# Antibody substitutions against an Acetobacter DUF3850 domain-containing protein

Target, the DUF3850 domain-containing protein from Acetobacter: MEHPSRREGVRHKLKIKPSYFAALKRGEKTCEIRLNDRDYRVGDVLDFAPIRDDGTYTGEVATYGVSHVLKDFEGLAEGYVALSLR

Starting antibody Fv, numbered sequentially along each chain: VH: EVQLVESGPALVKPTQTLTLTCSFSGFSVDSPLLHISWIRQPPGKALEWLALIGLPPKPGYITYSSSLKTRLTISKDTSKSQVVLTMTNMDPVDTATYYCARGYDTEDHFDIRFDLWGRGTLVTVSS VL: QPVLTQPPSASGTPGQRVTISCSGSSSSVEGNLVSWYQQVPGTAPKLLIYGSNKRPSGVPDRFSGSKSATSASLAISGLQSEDEADYYCAAIDLSIDIEVVFGGGTKLTVL

Backbone model:
């Protein structure tokens, strides 16, 4: 019997506000809450691209791994997950 | 009726500036993720995206094809339900059918979809 | 301008399953969502798939999409003669700024 295969980590390119991007880079922000429309899993990689309120891209990217996924938690809106970042 | 209609000249001479208008109707423009793009297709060739402008409420949401951006200007007049593209210094290689298309993106990630297209307008640039 | 790579042609007989690939770079397909368009000759393109694997209302479920790291795939099962068309993929490319890139297109022939 084959062991159930584990999905290889998937890369996701995500938009983020520049202020949150700066907090990520400073190590102050370590969590993301998002609609789980991409089936986020531990081992996935998130590439954050800061997008200003006027829609312009700053040209920067910061990359973090997903170390934990909190889902189906009463304090989260339906379908949302909290992603721990490392 | 939900539709987009392109208008502009059928024939342009080399070096002239092309001005195209996309008139849209039959849908609300109050979605924050709604946009209009211009996309062209030379005869027998692939689609090529040119420019995108966000509709209200996000003024200033504009992006251009990096290879053509010095020749392109996109603007909107939502009171007239129009988006306008200008393309300077036209050349015979710019002969194509020009489409406008409505699209949606998402706030959280890079997801683009063009769910409504105009019929297109053929612009011929004579040599 | 960046272009996503598609096979220039594909073919099948009625009732068969055909797949069309779309590949790109780390700046375009990897980590981003892909959409697919059908273009019958002489007409404007029509959205078939968005979000890599979602169908808009009115698109038959025999059209499906999937995605791996740097590649996306459109599958057409139960091939029908009206499926003869050109097919394009599209994604956002981030190598310079935010821009949309299309594939080179695939001409599907139903034999």
């Amino acid at each position: 019997m084959e062991h159930p295969s584990r999905r290889e980590g998937v890369r996701h390119k995500l938009k983020i506000k520049p202020s949150y991007f700066a907090a990520l880079k400073r190590g102050e922000k370590t969590c993301e809450i998002r609609l789980n429309d991409r089936d986020y899993r531990v081992g996935d990689v998130l590439d954050f691209a800061p997008i200003r309120d006027d829609g312009t891209y700053t040209g920067e990217v910061a990359t973090y791994g997903v170390s934990h996924v909190l889902k189906d938690f009463e304090g989260l809106a339906e379908g949302y997950v909290a992603l721990s970042l490392r | 009726e939900v539709q987009l209609v392109e208008s502009g000249p059928a024939l342009v001479k080399p070096t002239q500036t092309l001005t195209l208008t996309c008139s849209f109707s039959g849908f609300s423009v109050d979605s924050p993720l709604l946009h209009i793009s211009w996309i062209r297709q030379p005869p027998g060739k692939a689609l090529e995206w040119l420019a995108l402008i966000g509709l209200p409420p996000k003024p200033g949401y504009i992006t251009y094809s990096s290879s053509l951006k010095t020749r392109l200007t996109i603007s909107k007049d939502t009171s007239k339900s129009q988006v306008v593209l200008t393309m300077t210094n036209m050349d015979p290689v710019d002969t194509a059918t020009y489409y406008c298309a409505r699209g949606y993106d998402t706030e959280d990630h890079f997801d683009i979809r063009f769910d409504l297209w105009g019929r297109g307008t053929l612009v011929t640039v004579s040599s | 301008q960046p272009v996503l790579t598609q096979p220039p042609s594909a073919s099948g007989t009625p009732g068969q399953r055909v797949t069309i690939s779309c590949s790109g770079s780390s700046s375009s397909v990897e980590g981003n969502l892909v959409s697919w368009y059908q273009q019958v000759p002489g007409t404007a393109p029509k959205l078939l798939i968005y979000g890599s694997n979602k169908r808009p209302s009115g698109v038959p479920d025999r059209f499906s999409g999937s995605k791996s790291a740097t590649s996306a795939s459109l599958a057409i099962s139960g091939l029908q003669s009206e499926d003869e068309a050109d097919y394009y993929c599209a994604a956002i490319d981030l190598s310079i700024d935010i821009e949309v890139v299309f594939g080179g297109g695939t001409k599907l022939t139903v034999l």

All structures and binding outcomes reported here were predicted computationally, and none was measured.

## CDR-H3 and neighbouring CDR-L1

With heavy-chain D108Y+H109Y in CDR-H3, predicted binding went up. Y108 kept the aspartate's backbone hydrogen bonds to target K15 and R34. Y109, like the histidine, packed against target L14 and R38 and hydrogen-bonded to D37, but it also packed against D37. The larger ring may have filled this site better, although neither substitution was tested alone. Light-chain contacts shifted away from target R11 and K13 and toward Y57. This mutant became the parent, the design on which further substitutions were made.

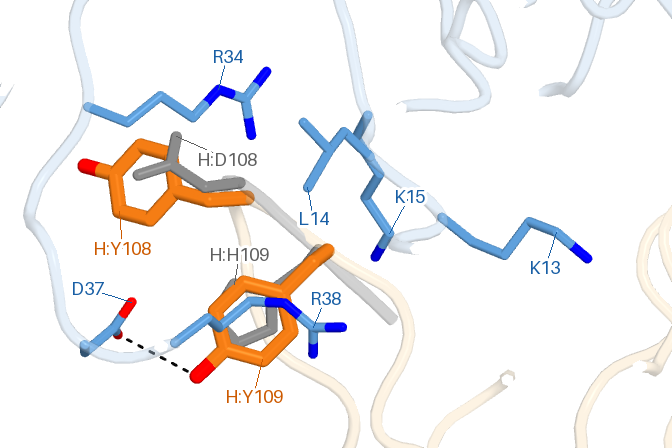
Heavy-chain D108Y+H109Y near target K13, L14, K15, R34, D37 and R38, with old side chains in gray, new ones in orange and target residues in blue. Dashes in these pictures mark polar contacts in a single prediction; the description keeps to bonds found in a majority of the models.

Light-chain V29I, in CDR-L1, lowered predicted binding. The valine had only grazed target K13, and the isoleucine made no stable contact. Light-chain E30 and G31 regained contacts with target R11 and K13, while light-chain L94 lost its hold on target K13 and Y57. This trade did not clearly explain the decline, and the parent was kept.

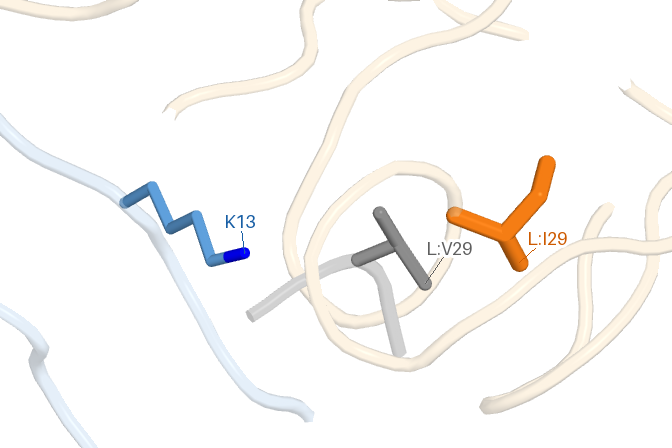
Light-chain V29I beside target K13.

For heavy-chain Y109W, the prediction was much worse binding. The tyrosine's packing and its hydrogen bond to target D37 gave way to a complex that could not be modelled reliably. Tryptophan is bulkier and lacks the hydroxyl, so aromatic character alone was evidently not enough.

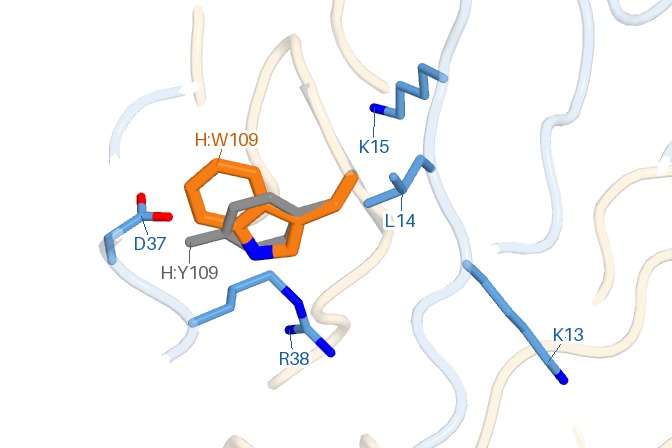
Heavy-chain Y109W with target K13, L14, K15, D37 and R38.

Relative to the parent, heavy-chain Y109R + light-chain D97E made the antibody a far poorer predicted binder. No dependable arrangement emerged. Arginine replaced a ring that had rested on target R38 and may have repelled that residue. D97, in CDR-L3, had only brushed target Y57, but its share of the loss was not isolated.

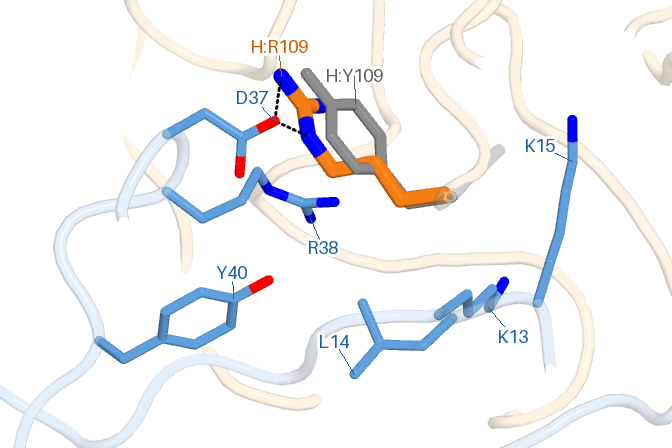
Heavy-chain Y109R with target K13, L14, K15, D37, R38 and Y40.

With heavy-chain T106S in CDR-H3, predicted binding stayed about level. Both residues made a backbone hydrogen bond to target K15, which suggested that the threonine methyl group was dispensable. The parent was unchanged.

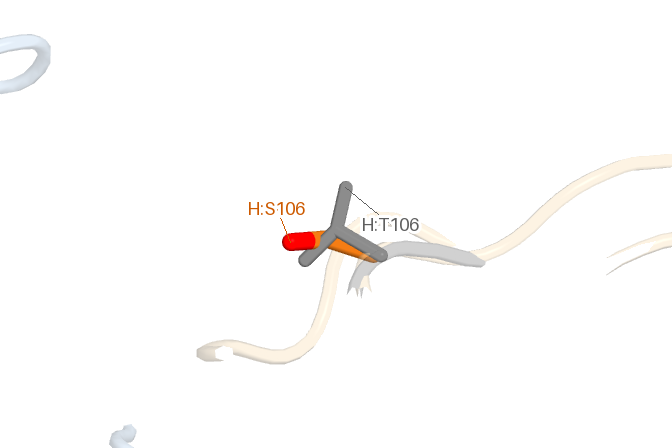
Heavy-chain T106S, with no target residue close enough to be drawn.

Heavy-chain L55P+T106S+E107P + light-chain E30D raised predicted binding. In CDR-L1, E30 had been in marginal contact with the target, whereas the shorter D30 packed against target R11, formed a salt bridge with it and made a backbone hydrogen bond to K13. Light-chain S26 and G31 recovered their bonds to target K13, while light-chain L94 lost its K13 packing and its Y57 hydrogen bond.

In the heavy chain, position 55 in CDR-H2 still made no lasting contact, S106 kept its bond, and position 107 in CDR-H3 still only skimmed target K15. The prolines may have stiffened their loops, but the gain could not be assigned to any one substitution. All four were carried forward.

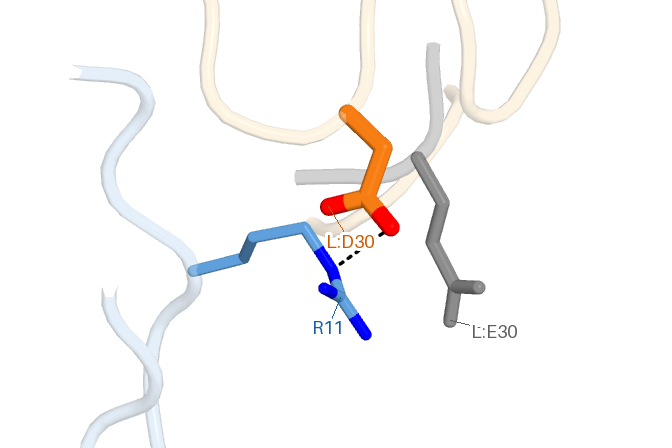
Light-chain E30D beside target R11.

## Residues around target L14, D37 and R38

The outcome for heavy-chain Y109L + light-chain L94T was a large predicted loss of binding. Leucine still packed against target D37 and R38 and added a backbone bond to K15, but lost the L14 packing and the D37 hydrogen bond, which its side chain cannot make. In CDR-L3, T94 exchanged packing on target Y57 for a hydrogen bond to K13, and light-chain D30 lost its own bond to K13. Either substitution could have contributed.

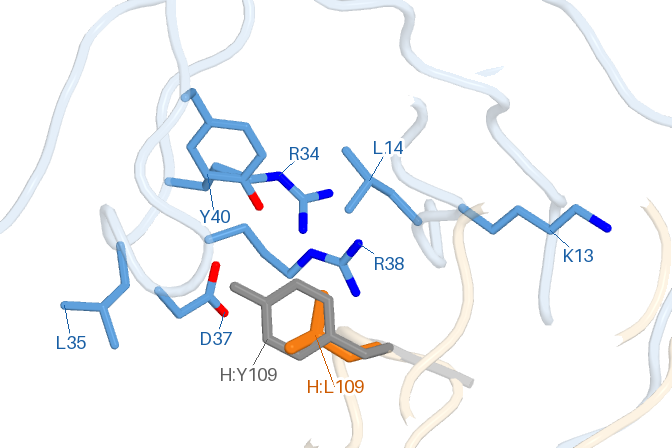
Heavy-chain Y109L with target K13, L14, R34, L35, D37, R38 and Y40.

Compared with the parent, heavy-chain P107E+Y109K + light-chain S28Q+I98M gave a much weaker predicted binder. K109 formed a salt bridge with target D37, but gave up L14 and placed a positive charge near R38. Heavy-chain E107 and light-chain Q28 (CDR-L1) remained peripheral, while M98 (CDR-L3) added target I51 to its Y57 packing. The new contacts apparently did not compensate for what the combination removed.

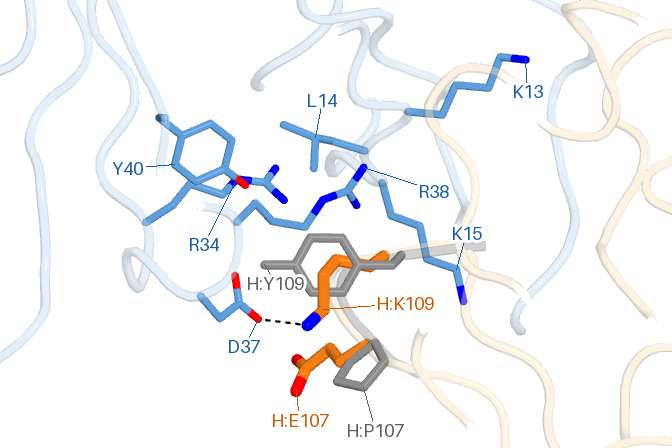
Heavy-chain Y109K and P107E with target K13, L14, K15, R34, D37, R38 and Y40.

With heavy-chain F110R + light-chain S26N+S27L+L33M, predicted binding fell steeply, and the antibody could not be placed with confidence. F110, in CDR-H3, had packed against target K13, K15, A49 and I51, a surface of lysines and nonpolar residues that would be expected to disfavor arginine. The CDR-L1 substitutions also altered residues at or near target K13 and R38, so the cause remained unresolved.

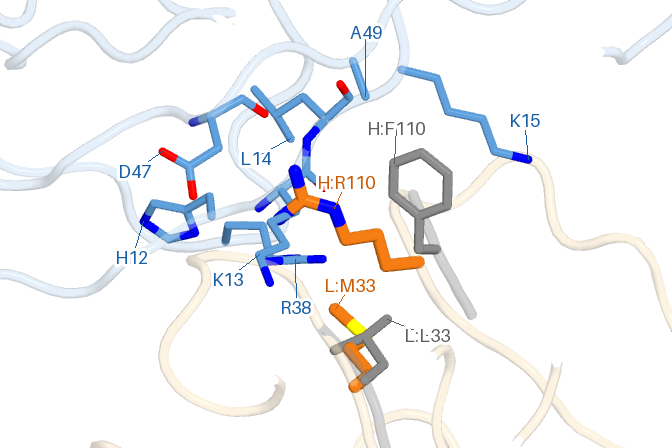
Heavy-chain F110R and light-chain L33M, laid onto the earlier design's pose, with target H12, K13, L14, K15, R38, D47 and A49.

Light-chain L33G, in CDR-L1, increased predicted binding. The leucine had packed against target R38, whereas glycine made no persistent contact, and heavy-chain D111 in CDR-H3 now formed a salt bridge with R38. Removing the side chain may have given the arginine room or let the loop relax. This mutant became the parent.

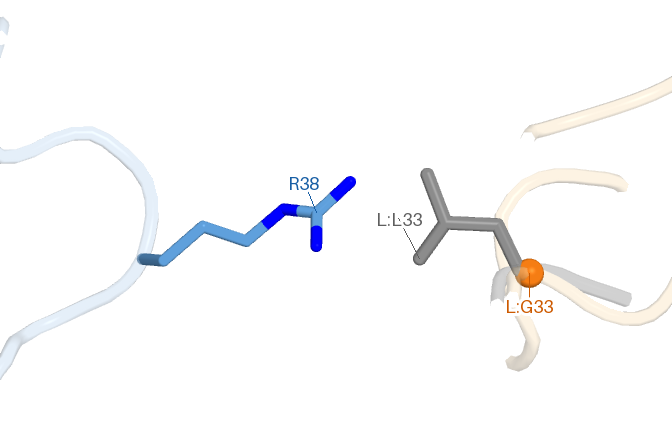
Light-chain L33G beside target R38.

## The heavy-chain aromatics and the light-chain loops

For heavy-chain Y61N+F110I, the prediction was far weaker binding, with no trustworthy model of the complex. Y61, in CDR-H2, had lain against target G55, and F110 against the patch around target A49 and I51. Smaller side chains may have covered these surfaces poorly, although the two effects were not separated.

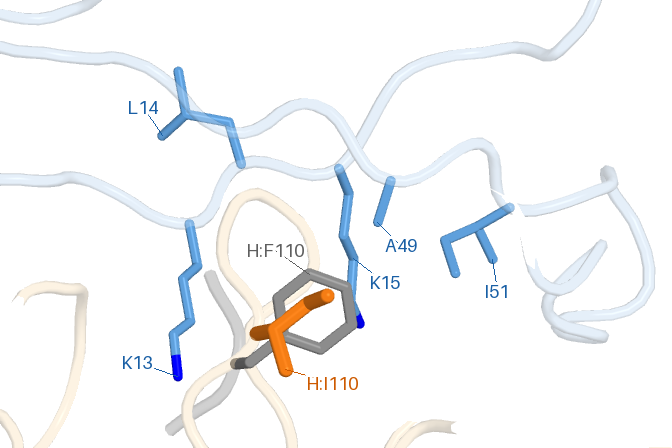
Heavy-chain F110I with target K13, L14, K15, A49 and I51.

Relative to the parent, light-chain I96L gave a roughly equivalent predicted binder. Neither isomer at this CDR-L3 position held a contact with the target, and the substitution was not carried forward.

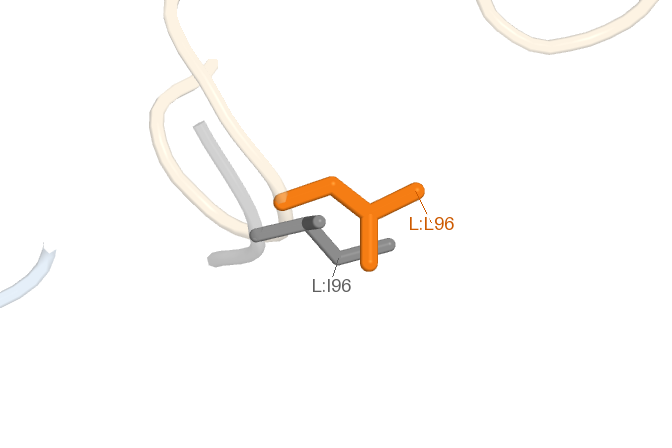
Light-chain I96L, with no target residue near enough to be shown.

With light-chain I92V, also in CDR-L3, predicted binding held about steady, and the parent was retained. Neither residue engaged the target. The salt bridge between heavy-chain D111 and target R38 disappeared without evident cost, which cast doubt on that bridge as the sole reason for the L33G gain.

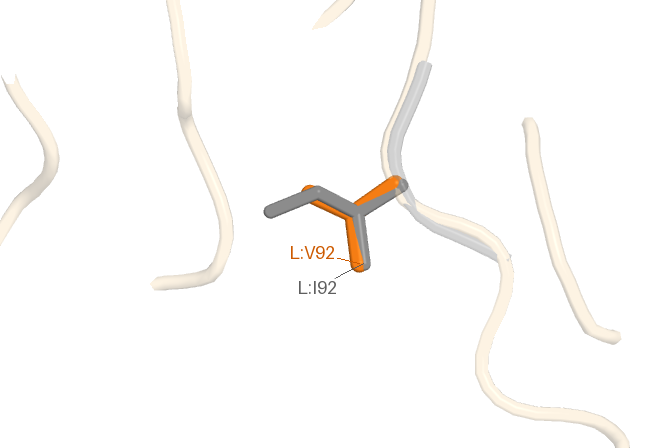
Light-chain I92V, with no target residue within drawing range.

Light-chain N32E, in CDR-L1, sharply reduced predicted binding. The asparagine had lightly touched target K13, whereas glutamate packed against target R38 and formed a salt bridge with it. Heavy-chain D111 lost its bridge to R38, heavy-chain Y109 lost a hydrogen bond it made to target Y40 in the parent, and the backbone bond to target K13 moved from light-chain S26 to S27. The added acid may have disturbed the arrangement around R38.

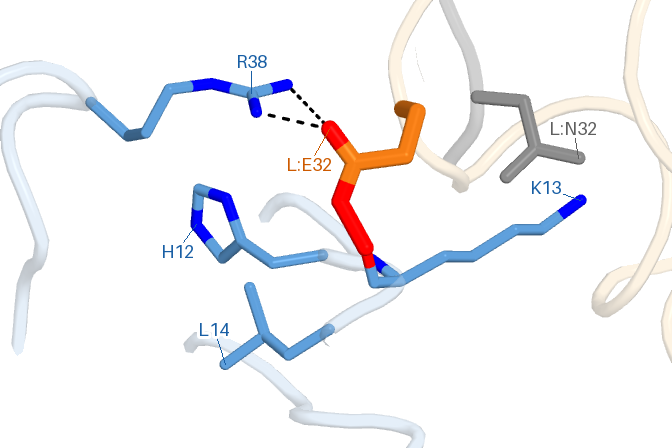
Light-chain N32E with target H12, K13, L14 and R38.

## CDR-H3 and the flanking CDR-H2 and CDR-L3

The result for heavy-chain Y109D was worse predicted binding. Aspartate gained a salt bridge with target R38 and a backbone bond to K15, but lost the L14 packing and the hydrogen bonds to D37 and Y40. It also sat close to the like-charged target D37. With opposite charges side by side, this site seemed better suited to a neutral, polar ring.

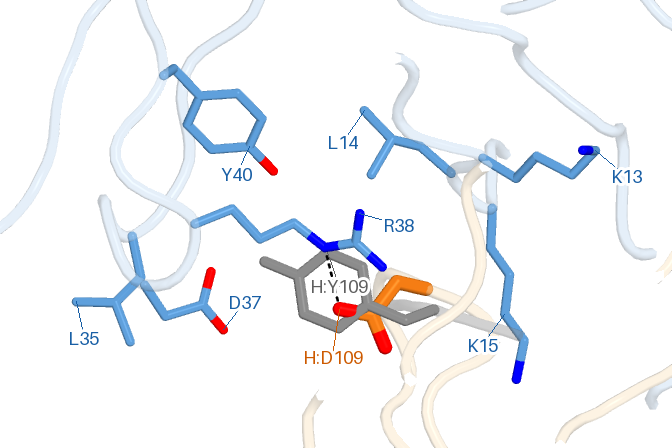
Heavy-chain Y109D with target K13, L14, K15, L35, D37, R38 and Y40.

Against the parent, heavy-chain Y61V+D105E+S106D+F110W made a poorer predicted binder. V61 still packed on target G55. In CDR-H3, E105 kept the salt bridge to target K15, D106 kept the backbone bond to it, and W110 extended the phenylalanine's packing to target L14 and Y57. With the contacts preserved or enlarged, they offered no explanation for the decline.

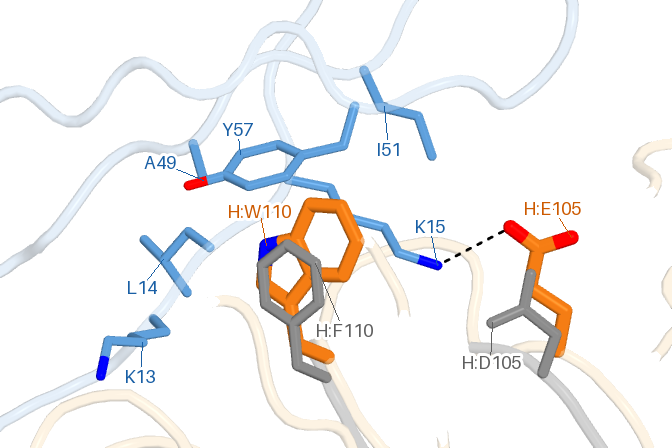
Heavy-chain F110W and D105E with target K13, L14, K15, A49, I51 and Y57.

With heavy-chain Y108D+Y109E + light-chain N32D+I98F, predicted binding dropped greatly, and no credible complex was obtained. Acids replaced the tyrosines that had bonded to target K15, D37 and Y40, another entered CDR-L1, and a bulkier ring replaced the isoleucine on target Y57. Repulsion from target D37 was one plausible contributor.

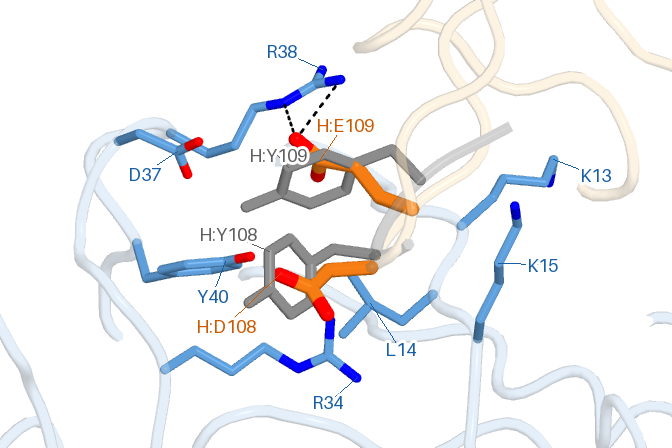
Heavy-chain Y109E and Y108D with target K13, L14, K15, R34, D37, R38 and Y40.

Heavy-chain Y61A+Y109V + light-chain D97M+I98Y lowered predicted binding. V109 packed against target D37 and R38 but lost L14 and the hydrogen bonds. A61 only grazed target D54 and G55, M97 stayed peripheral, and light-chain Y98 lost the isoleucine's hold on target Y57. Heavy-chain Y108 gained packing on target L35 and a hydrogen bond to Y80, apparently too little to offset these losses.

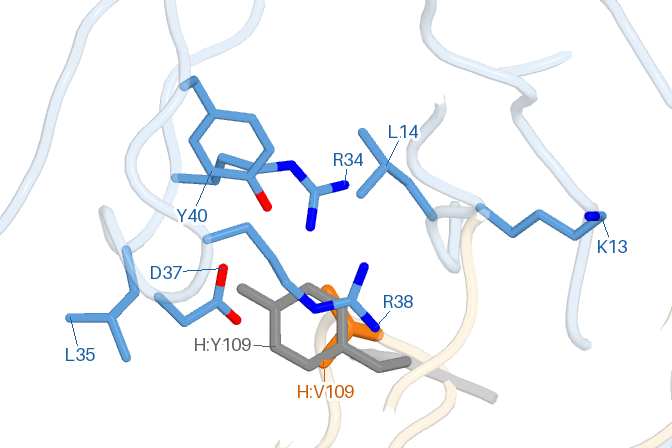
Heavy-chain Y109V with target K13, L14, R34, L35, D37, R38 and Y40.

## The assembled interface

The best design carried heavy-chain L55P+T106S+E107P+D108Y+H109Y and light-chain E30D+L33G. It was predicted to bind far better than the starting antibody, with moderate confidence in the modelled interface.

Its sequence: VH: EVQLVESGPALVKPTQTLTLTCSFSGFSVDSPLLHISWIRQPPGKALEWLALIGPPPKPGYITYSSSLKTRLTISKDTSKSQVVLTMTNMDPVDTATYYCARGYDSPYYFDIRFDLWGRGTLVTVSS VL: QPVLTQPPSASGTPGQRVTISCSGSSSSVDGNGVSWYQQVPGTAPKLLIYGSNKRPSGVPDRFSGSKSATSASLAISGLQSEDEADYYCAAIDLSIDIEVVFGGGTKLTVL

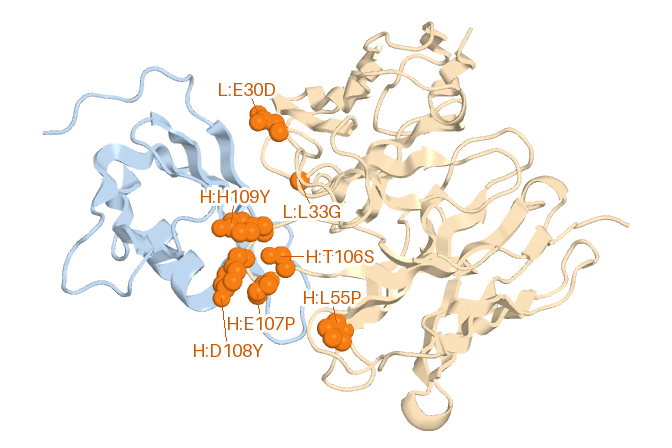
The final complex, with the target in pale blue, the antibody in pale orange and side chains that differ from the start as orange spheres.

The predictions favored two adjacent rings in CDR-H3. Tyrosine at heavy-chain 109 packed against target L14, D37 and R38 and hydrogen-bonded to D37 and Y40. Tryptophan and aspartate each fared worse there, as did every combination that removed the tyrosine. Phenylalanine at heavy-chain 110 covered target K13, K15, A49 and I51, although its replacements were tested only in combinations.

The favored design held target K15 with an acid at heavy-chain 105 and backbone bonds from 106, where serine or threonine served, and from Y108. Light-chain S26, D30 and G31 made backbone bonds to target K13, and the short acid at 30 paired with R11. At the edge, heavy-chain Y61 packed on target G55, and aliphatic light-chain L94 and I98 on Y57.

Near target R38, the predictions favored glycine over leucine at light-chain 33 and neutral asparagine over glutamate at 32. They also preferred valine to isoleucine at light-chain 29, while tolerating conservative changes at 92 and 96. Above all, they argued against adding charge beside target D37 and R38 at heavy-chain 109 or light-chain 32, where mutants had weaker predicted binding even when a new salt bridge formed.